Q: An arginine stands out on the target's strands, offering both a positive charge and a long flank to rest against. The target is a disease resistance R13L4/SHOC-2-like LRR domain-containing protein from Vigna: MLEGLTSLRTLDIHYCKKLKSLSEGVRHLAHLESLKIIDCPELMDLSSNMRQLTALQFVSISGYSTLPYGFQRVPFLRTLAITNCRSISLSDWVGDMTTLERLSIRNCEELRSLPSSIQRLINLSYLTIYCCPHLQERCKRETGEDWQYINHIPQLGLYP

The binder is a nanobody, numbered sequentially along its chain: QVQLVESGGGLVQAGGSLRLSCAASGFTSDDLLERWYRQAPGKEREWVAAINVRRGKTYYADSVKGRFTISRDNAKNTVYLQMNSLKPEDTAVYYCNVVDFANPFKPSEYWGQGTQVTVSA

The predicted pose of the binder on its target:
Amino acid sequence: MLEGLTSLRTLDIHYCKKLKSLSEGVRHLAHLESLKIIDCPELMDLSSNMRQLTALQFVSISGYSTLPYGFQRVPFLRTLAITNCRSISLSDWVGDMTTLERLSIRNCEELRSLPSSIQRLINLSYLTIYCCPHLQERCKRETGEDWQYINHIPQLGLYP
Amino acid sequence: QVQLVESGGGLVQAGGSLRLSCAASGFTSDDLLERWYRQAPGKEREWVAAINVRRGKTYYADSVKGRFTISRDNAKNTVYLQMNSLKPEDTAVYYCNVVDFANPFKPSEYWGQGTQVTVSA
């Protein structure tokens, strides 16, 4: 069924508590620009679907304990929005999303630090952090332990 | 059309209290972060307090923690800042601010016009 939707520009997947993988047809959505995944906690590894999504630029992920593996395989990913992530850390492969221009981290109250690999995101022009109290402390200008990893980013929004 | 209307500013003696209000309209979702900022003459604008509308979680700058309380009336779409034990250092224009995350890739930010709070010694 998804193969018949090759003109689809947006895919929103919500509240799929038992979904462990995306359909094989997803890799054929050649015009897909935006992917939103909300509260699909068993969706752990998306790498088999991602490499062929050459139009995909915007990914929004919400309600995860751990960020699903595979977004570093998206060839031209520009924007990643992470919301309500319950983990204490982001995985080091985050630094492999080298095409990324915008990273938004919101309501990730348990997230305590950024991985040092974030320094490899040389195209990152905007980093915004909302409502992440531990991360806010770690990223304080000039005094935070993670400031060294983010001080090169032209537009930093470090908000409560 | 989004609108933020602030009220409640004024002149008060040190140790006194004021309650600021910000009435919000024109938002179509509840995925909002509502905030208060302030700017003293000759200083950069600084964050004061925030409330996450959907979750009800509140956040405070260290300089106001224990003295200021942010709250929200969901029926009126109005956010409040209760300011107690005011100090001359709290003198500033106070701004209401809302970030709308309906589009998570490009959140929209809105500012009110500001309301003056003056705390005399």
């Amino acid at each position: 069924m998804l193969e018949g939707l090759t003109s689809l520009r947006t895919l929103d997947i919500h509240y799929c508590k038992k979904l462990k993988s995306l359909s094989e047809g997803v890799r054929h959505l050649a015009h897909l620009e935006s992917l939103k995944i909300i509260d699909c906690p068993e969706l752990m590894d998306l790498s088999s679907n991602m490499r062929q999504l050459t139009a995909l630029q915007f990914v929004s992920i919400s309600g995860y304990s751990t960020l699903p593996y595979g977004f570093q395989r998206v060839p031209f990913l520009r924007t990643l929005a992470i919301t309500n992530c319950r983990s204490i850390s982001l995985s080091d492969w985050v630094g492999d999303m080298t095409t990324l221009e915008r990273l938004s981290i919101r309501n990730c109250e348990e997230l305590r630090s950024l991985p040092s690999s974030i320094q490899r995101l040389i195209n990152l022009s905007y980093l915004t952090i909302y409502c992440c109290p531990h991360l806010q402390e770690r990223c304080k200008r000039e005094t935070g332990e993670d400031w060294q990893y983010i001080n090169h980013i032209p537009q930093l929004g470090l908000y409560p | 059309q989004v609108q933020l209307v602030e009220s409640g500013g004024g002149l008060v003696q040190a140790g006194g209290s004021l309650r600021l209000s910000c009435a919000a309209s024109g938002f179509t979702s509840d995925d909002l972060l509502e905030r208060w900022y302030r700017q003293a003459p000759g200083k950069e604008r600084e964050w004061v307090a925030a409330i996450n509308v959907r979750r009800g979680k509140t956040y405070y700058a260290d300089s106001v923690k224990g003295r200021f309380t942010i709250s929200r009336d969901n029926a009126k779409n109005t956010v409040y800042l209760q300011m107690n034990s005011l100090k001359p250092e709290d003198t500033a224009v106070y701004y209401c601010n809302v970030v709308d995350f309906a589009n998570p890739f490009k959140p929209s930010e809105y500012w009110g016009q500001g309301t003056q709070v003056t705390v005399s010694a």

How do they meet?

A: Every structure and binding effect here is computed, not measured. That target arginine, Arg106, pairs with binder Asp31. Binder Leu33, Val99 and Phe101 gather around target Tyr130, while the CDR2 loop meets target Asn107 and Glu109.

Q: Binder Asn52 in CDR2 hydrogen-bonds to target Asn107, and Pro104 in CDR3 touches target Lys36. Say whether Asn52→Phe with Pro104→Arg raises predicted binding.

A: It doesn't; it lowers it sharply. No reliable pose emerges, so contacts can't explain why.

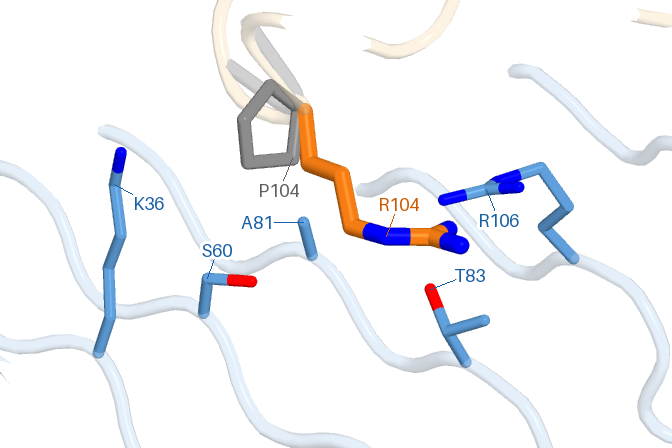
Pro104→Arg overlaid on the earlier pose, with the old side chain gray, the new one orange, and target residues including Lys36 and Arg106 blue. Here and below, any dashes link polar atoms that lie close in one sampled model; a bond that most other predictions lack is treated as absent in the text.

Q: In CDR1, Asp31 has its salt bridge, and Arg35 grazes target Tyr130 and Tyr159. Would Asp31→Tyr with Arg35→Phe be worth keeping?

A: No, predicted binding declines steeply, and the placement becomes uncertain. Trading two charges for rings may disturb the loop.

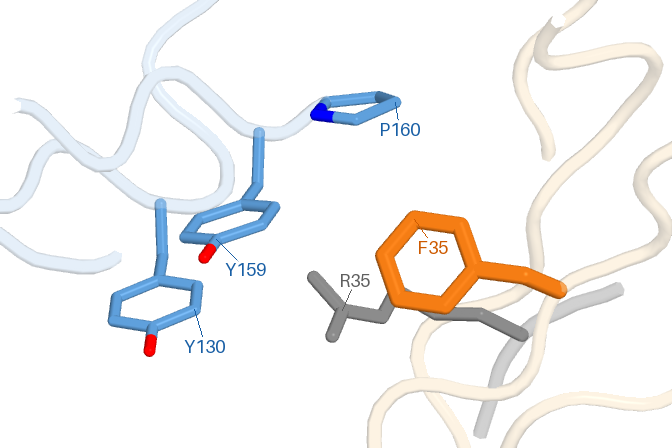
Arg35→Phe beside target Tyr130, Tyr159 and Pro160.

Q: In CDR3, Phe101 rests on target Arg106 and Tyr130, and Phe105 on a patch around target Phe58. Any penalty from Phe101→Asp with Phe105→Asn?

A: Yes, a large predicted penalty, with no dependable pose. Small polar groups probably can't replace the rings' packing.

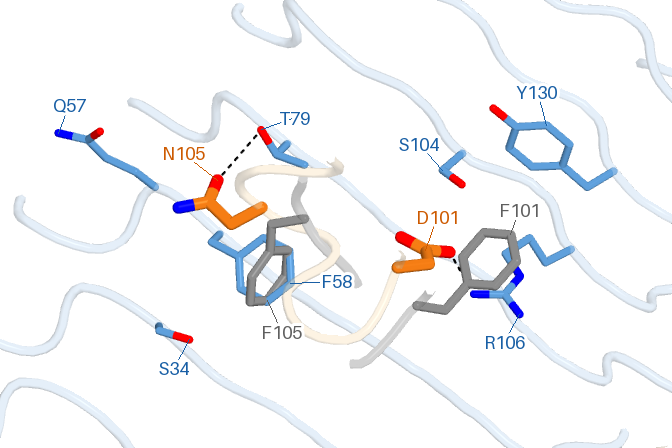
Phe101→Asp and Phe105→Asn with target Phe58, Arg106 and Tyr130.

Q: Binder Phe105 covers that patch, while Ser108 has no lasting contact. Say whether Phe105→Tyr with Ser108→Glu raises binding.

A: It doesn't; predicted binding is about flat, so the start remains the running best. Tyr105 keeps most of the packing and hydrogen-bonds to target Ser34 and the Ser60 backbone, perhaps only repaying the cost of shedding water.

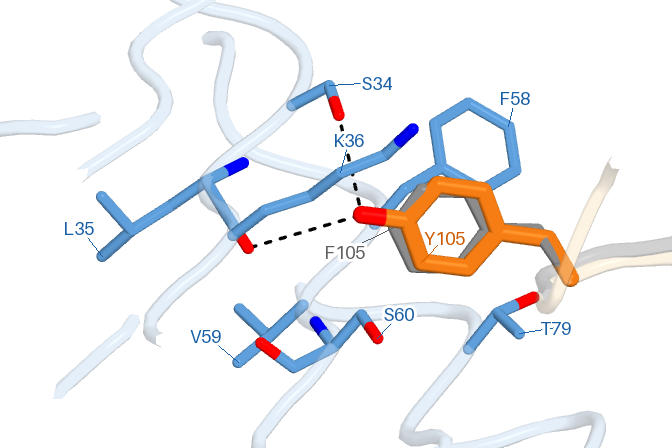
Phe105→Tyr among target Ser34, Phe58 and Ser60.

Q: Lys57 in CDR2 lies against target Glu109, and Pro104 against target Lys36. Would Lys57→Arg with Pro104→Tyr be worth adopting?

A: No, modelled binding declines. Without a trustworthy pose, the cause stays open.

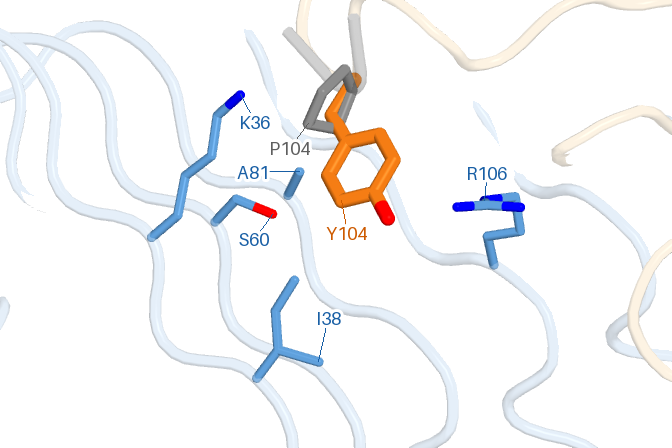
Pro104→Tyr near target Lys36, Ile38 and Ser60.

Q: Leu33 in CDR1 touches target Tyr130 and Cys131, and Phe105 covers target Phe58. Any penalty from Leu33→Ile with Phe105→Gly?

A: Yes, a heavy one is predicted, with no settled pose. Glycine removes a ring and isoleucine moves a branch; either might spoil the fit.

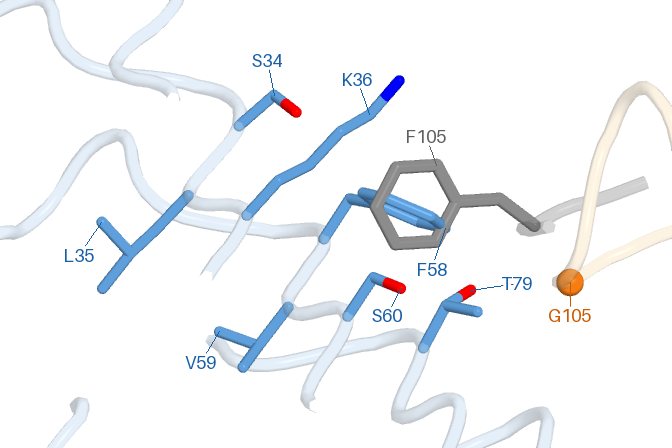
Phe105→Gly against target Lys36, Phe58 and Thr79.

Q: Asp31 pairs with target Arg106, while Arg55 in CDR2 hydrogen-bonds to target Asn84 and touches Asn107. Say whether Asp31→Gln with Arg55→Ser raises binding.

A: It doesn't; computed binding falls greatly. The variant can't be placed reliably, so the starting pose may depend on some of those polar links.

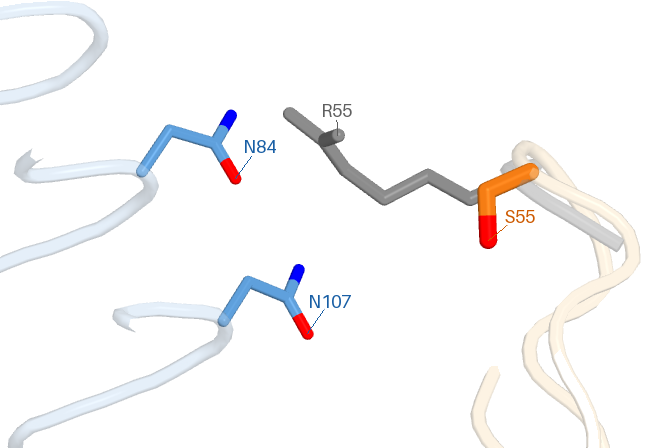
Arg55→Ser overlaid on the earlier pose, near target Asn84 and Asn107.

Q: Phe105 sits on target Phe58, and Pro107 in CDR3 has no stable partner. Would Phe105→Tyr with Pro107→Glu be worth keeping?

A: Yes, predicted binding improves, making this the running best. Glu107 forms a salt bridge with target Arg106, hydrogen-bonds to Ser104 and leans on Tyr130. Binder Tyr105 hydrogen-bonds to target Ser34. The pose shifts, and binder Asp31 trades target Arg106 for Asn84. Since Tyr105 brings no gain in its other pairing, the glutamate seems the likelier contributor, though it isn't tested alone.

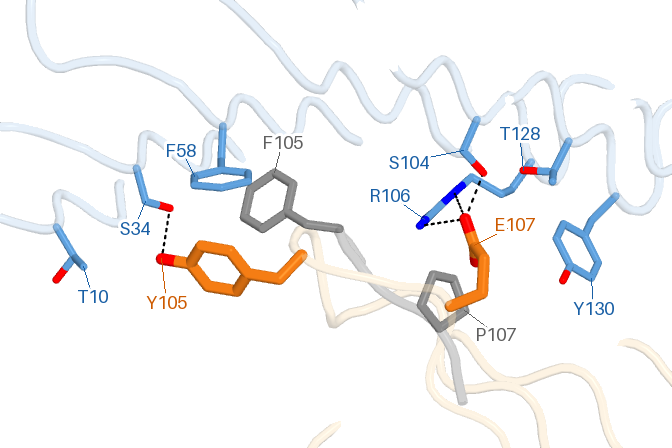
Phe105→Tyr and Pro107→Glu with target Ser34, Ser104, Arg106 and Tyr130.

Q: Leu33 now touches target Tyr130, Cys131 and Pro160, while Arg55 only brushes target Asn84, Asn107 and Glu109. Any penalty from Leu33→Tyr with Arg55→Lys?

A: Yes, a severe predicted penalty, leaving the pose unresolved. Tyrosine may be too large for leucine's space.

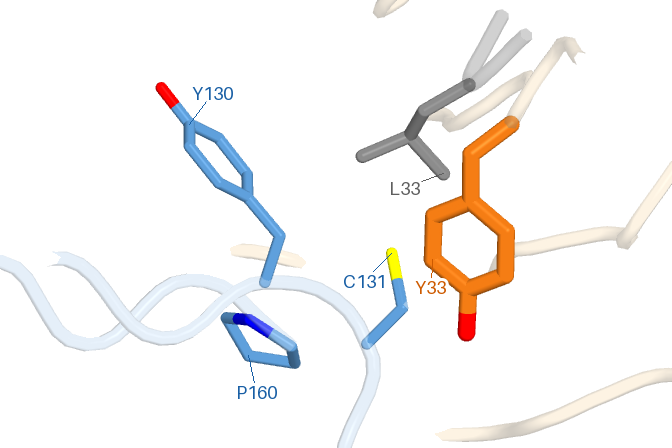
Leu33→Tyr beside target Tyr130, Cys131 and Pro160.

Q: Tyr59 in CDR2 contacts target Cys131 and Pro160. Phe101 lies on target Arg106, Asn107 and Tyr130, its backbone hydrogen-bonded to that arginine. Say whether Tyr59→His with Phe101→Trp raises binding.

A: It doesn't; expected binding drops sharply, with no convincing pose. Both remain aromatic, so ring size or shape may matter.

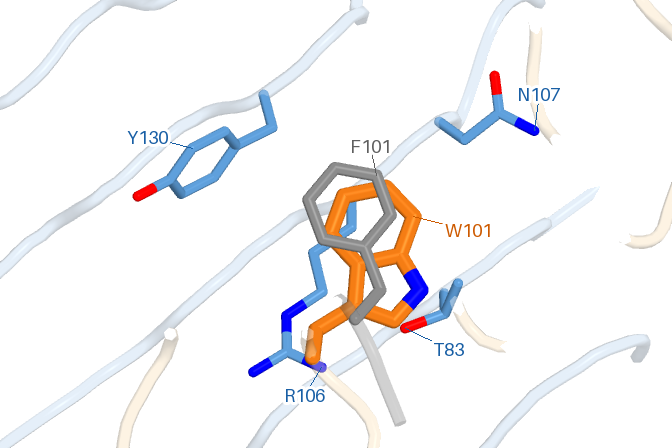
Phe101→Trp with target Arg106, Asn107 and Tyr130.

Q: Asp31 hydrogen-bonds to target Asn84, which Arg54 in CDR2 also touches. Would Asp31→Asn with Arg54→Leu be worth adopting?

A: No, predicted binding is far weaker. No clear pose shows which substitution is responsible.

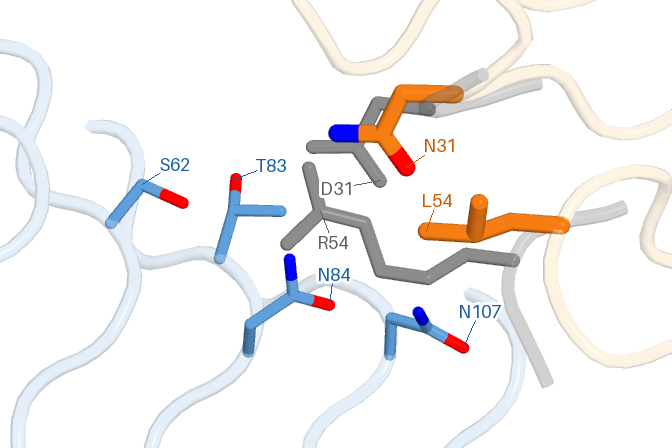
Asp31→Asn and Arg54→Leu near target Asn84 and Asn107.

Q: Tyr105 meets target Ser34 and Phe58, and Glu107 holds target Ser104, Arg106 and Tyr130. Any penalty from Tyr105→Arg with Glu107→Gly?

A: Yes, a large computed one. Arg105 gains a salt bridge to target Glu33, but Gly107 holds nothing, and binder Leu33 leaves target Tyr130. The new charge pair apparently can't make up for the lost contacts.

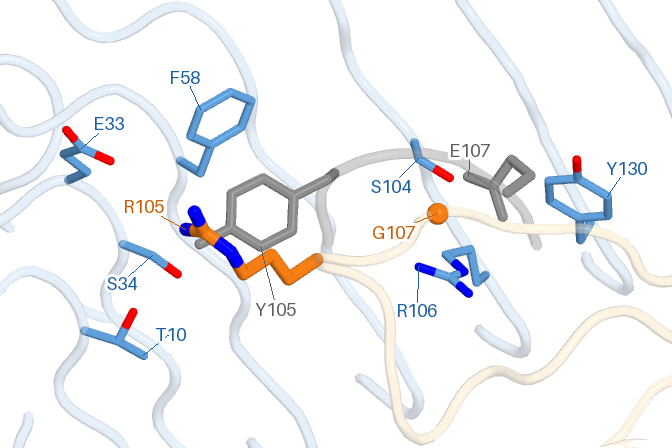
Tyr105→Arg and Glu107→Gly with target Glu33, Phe58 and Arg106.

Q: Asn52 hydrogen-bonds to target Asn107, and Pro104 touches target Lys36 and Ser60. Say whether Asn52→Phe with Pro104→Arg raises binding in this background.

A: It does in the prediction, and this becomes the running best. Phe52 lies across target Arg106, Asn107 and Cys131, while binder Arg104 pairs with target Glu33 and rests on Phe58. The pose shifts, adding salt bridges from binder Arg55 and Lys57 to target Asp39 and Glu109, respectively. The same pair fares badly in the starting design, so Tyr105 and Glu107 together probably set up a pose that accommodates it.

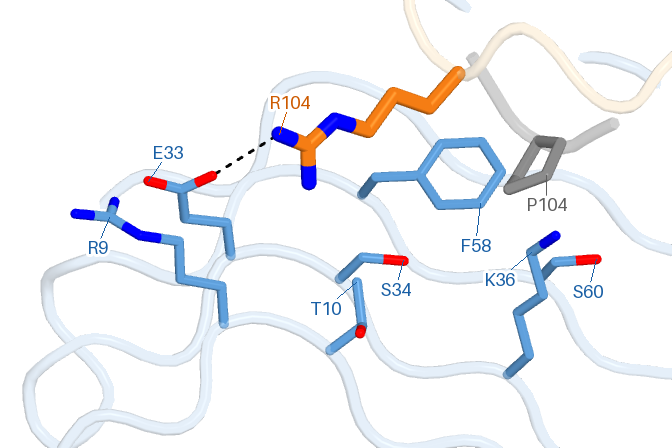
Pro104→Arg among target Glu33, Lys36 and Phe58.

Q: Arg54 skims target Tyr15 and Ile38, and Arg104 pairs with target Glu33. Would Arg54→Tyr with Arg104→Tyr be worth keeping?

A: Not especially; predicted binding barely changes, and the running best stands. Tyr54 hydrogen-bonds to target Tyr15 and Asp39, and Tyr104 to target Glu33. These bonds and the rings' packing may just offset the lost salt bridge.

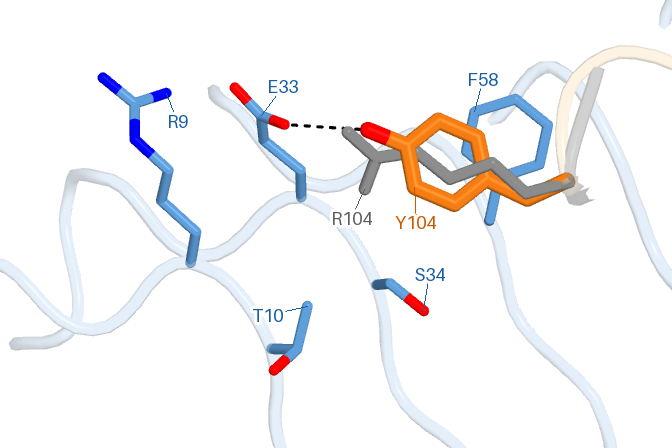
Arg104→Tyr beside target Glu33, Ser34 and Phe58.

Q: Binder Phe101 and Glu107 both engage target Arg106 and Tyr130, and the glutamate hydrogen-bonds to target Ser104 and Thr128. Any penalty from Phe101→Met with Glu107→Asp?

A: Yes, a steep one is modelled, without a credible pose. Aspartate may fall short of those partners, or methionine may replace a flat ring poorly.

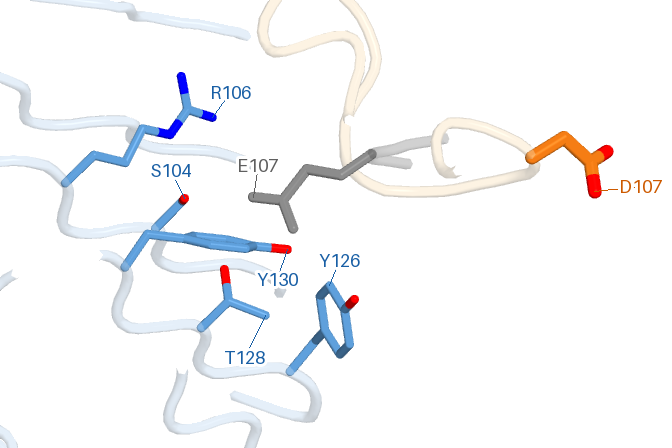
Glu107→Asp overlaid on the earlier pose, near target Ser104, Arg106 and Thr128.

Q: Asp31 now only grazes target Arg106, while Leu33 sits on target Tyr130 and Cys131. Say whether Asp31→Asn with Leu33→Pro raises binding.

A: It doesn't; predicted binding falls a long way, and the placement is unclear. Proline might distort CDR1, though every variant replacing Asp31 also fares poorly.

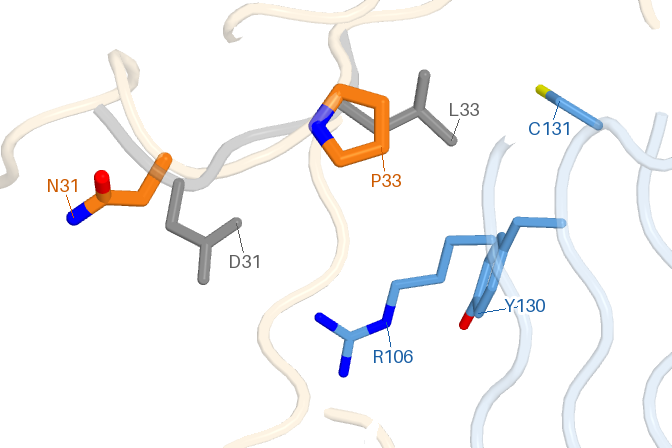
Asp31→Asn and Leu33→Pro overlaid on the earlier pose, with target Arg106, Tyr130 and Cys131.

Q: Phe52 covers target Arg106, Asn107 and Cys131. Arg55 bonds to target Asp39 and Asn84 but lies near the like-charged target Arg86. Would Phe52→Leu with Arg55→Asn be worth adopting?

A: No, computed binding declines greatly. Leu52 no longer reaches target Arg106, Asn55 hydrogen-bonds to target Asn107, and binder Lys106 comes close to the positive target Arg102. Lost packing and new repulsion may both contribute.

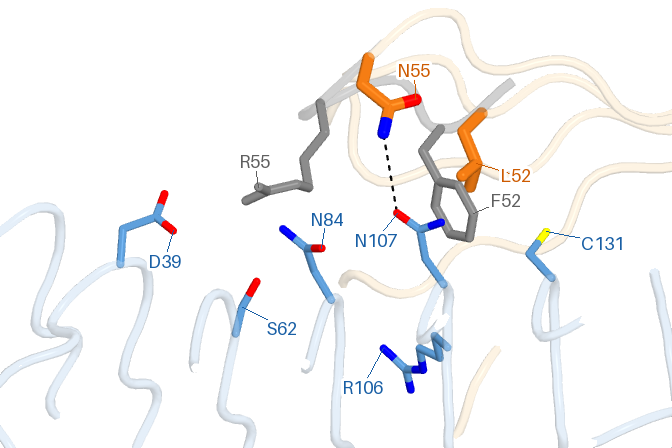
Phe52→Leu and Arg55→Asn with target Asp39, Arg106 and Asn107.

Q: Arg55 has those same neighbours, and Ala102 in CDR3 scarcely reaches target Lys36. Any penalty from Arg55→Gly with Ala102→Ser?

A: None; it's a predicted bonus, and both are kept. Gly55 makes no lasting contact, Ser102 still only skims target Lys36, and binder Tyr59 moves its hydrogen bond from target Glu109 to the Cys131 backbone. Glycine may relax the loop or relieve repulsion from target Arg86, but neither substitution is isolated.

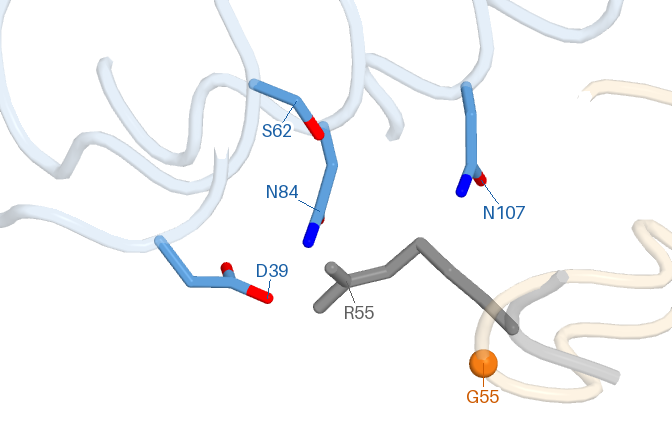
Arg55→Gly near target Asp39, Asn84 and Asn107.

Q: Which design is best overall?

A: That variant, predicted to bind far better than the start. It carries Asn52→Phe, Arg55→Gly, Ala102→Ser, Pro104→Arg, Phe105→Tyr and Pro107→Glu: QVQLVESGGGLVQAGGSLRLSCAASGFTSDDLLERWYRQAPGKEREWVAAIFVRGGKTYYADSVKGRFTISRDNAKNTVYLQMNSLKPEDTAVYYCNVVDFSNRYKESEYWGQGTQVTVSA

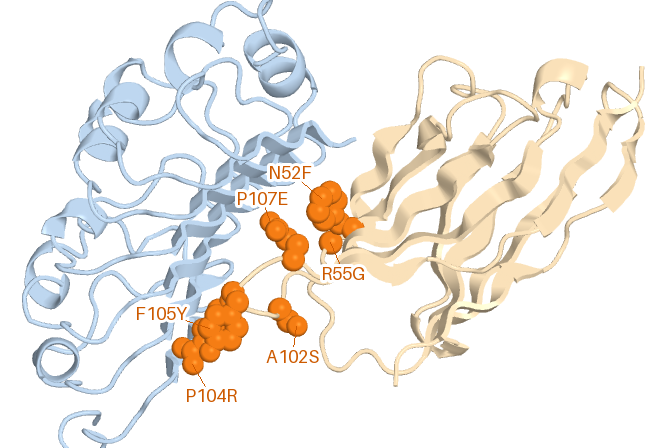
The final complex, with the target pale blue, the binder pale orange and side chains that differ from the start as orange spheres.

Q: What does this target want from a binder?

A: The predictions favor surrounding target Arg106 and Tyr130. On the binder, that means a glutamate at 107 for charge and hydrogen bonds, phenylalanines at 52 and 101 for flat packing, and aliphatic Leu33 and Val99. On the flanks, they favor binder Lys57 against target Glu109, Tyr59 against target Cys131, and a partner for target Glu33 at binder position 104, either arginine or, alongside Tyr54, tyrosine. Binder position 105 fares best as an aromatic, while 55 can do without a side chain.

They disfavor variants that shorten binder Glu107, remove the ring at 105, or replace Leu33, Phe101 or Asp31, although the final contacts don't explain the aspartate's role. All these substitutions come in pairs, so single-position lessons are inferences, and a pair that lowers predicted binding in one background can raise it in another.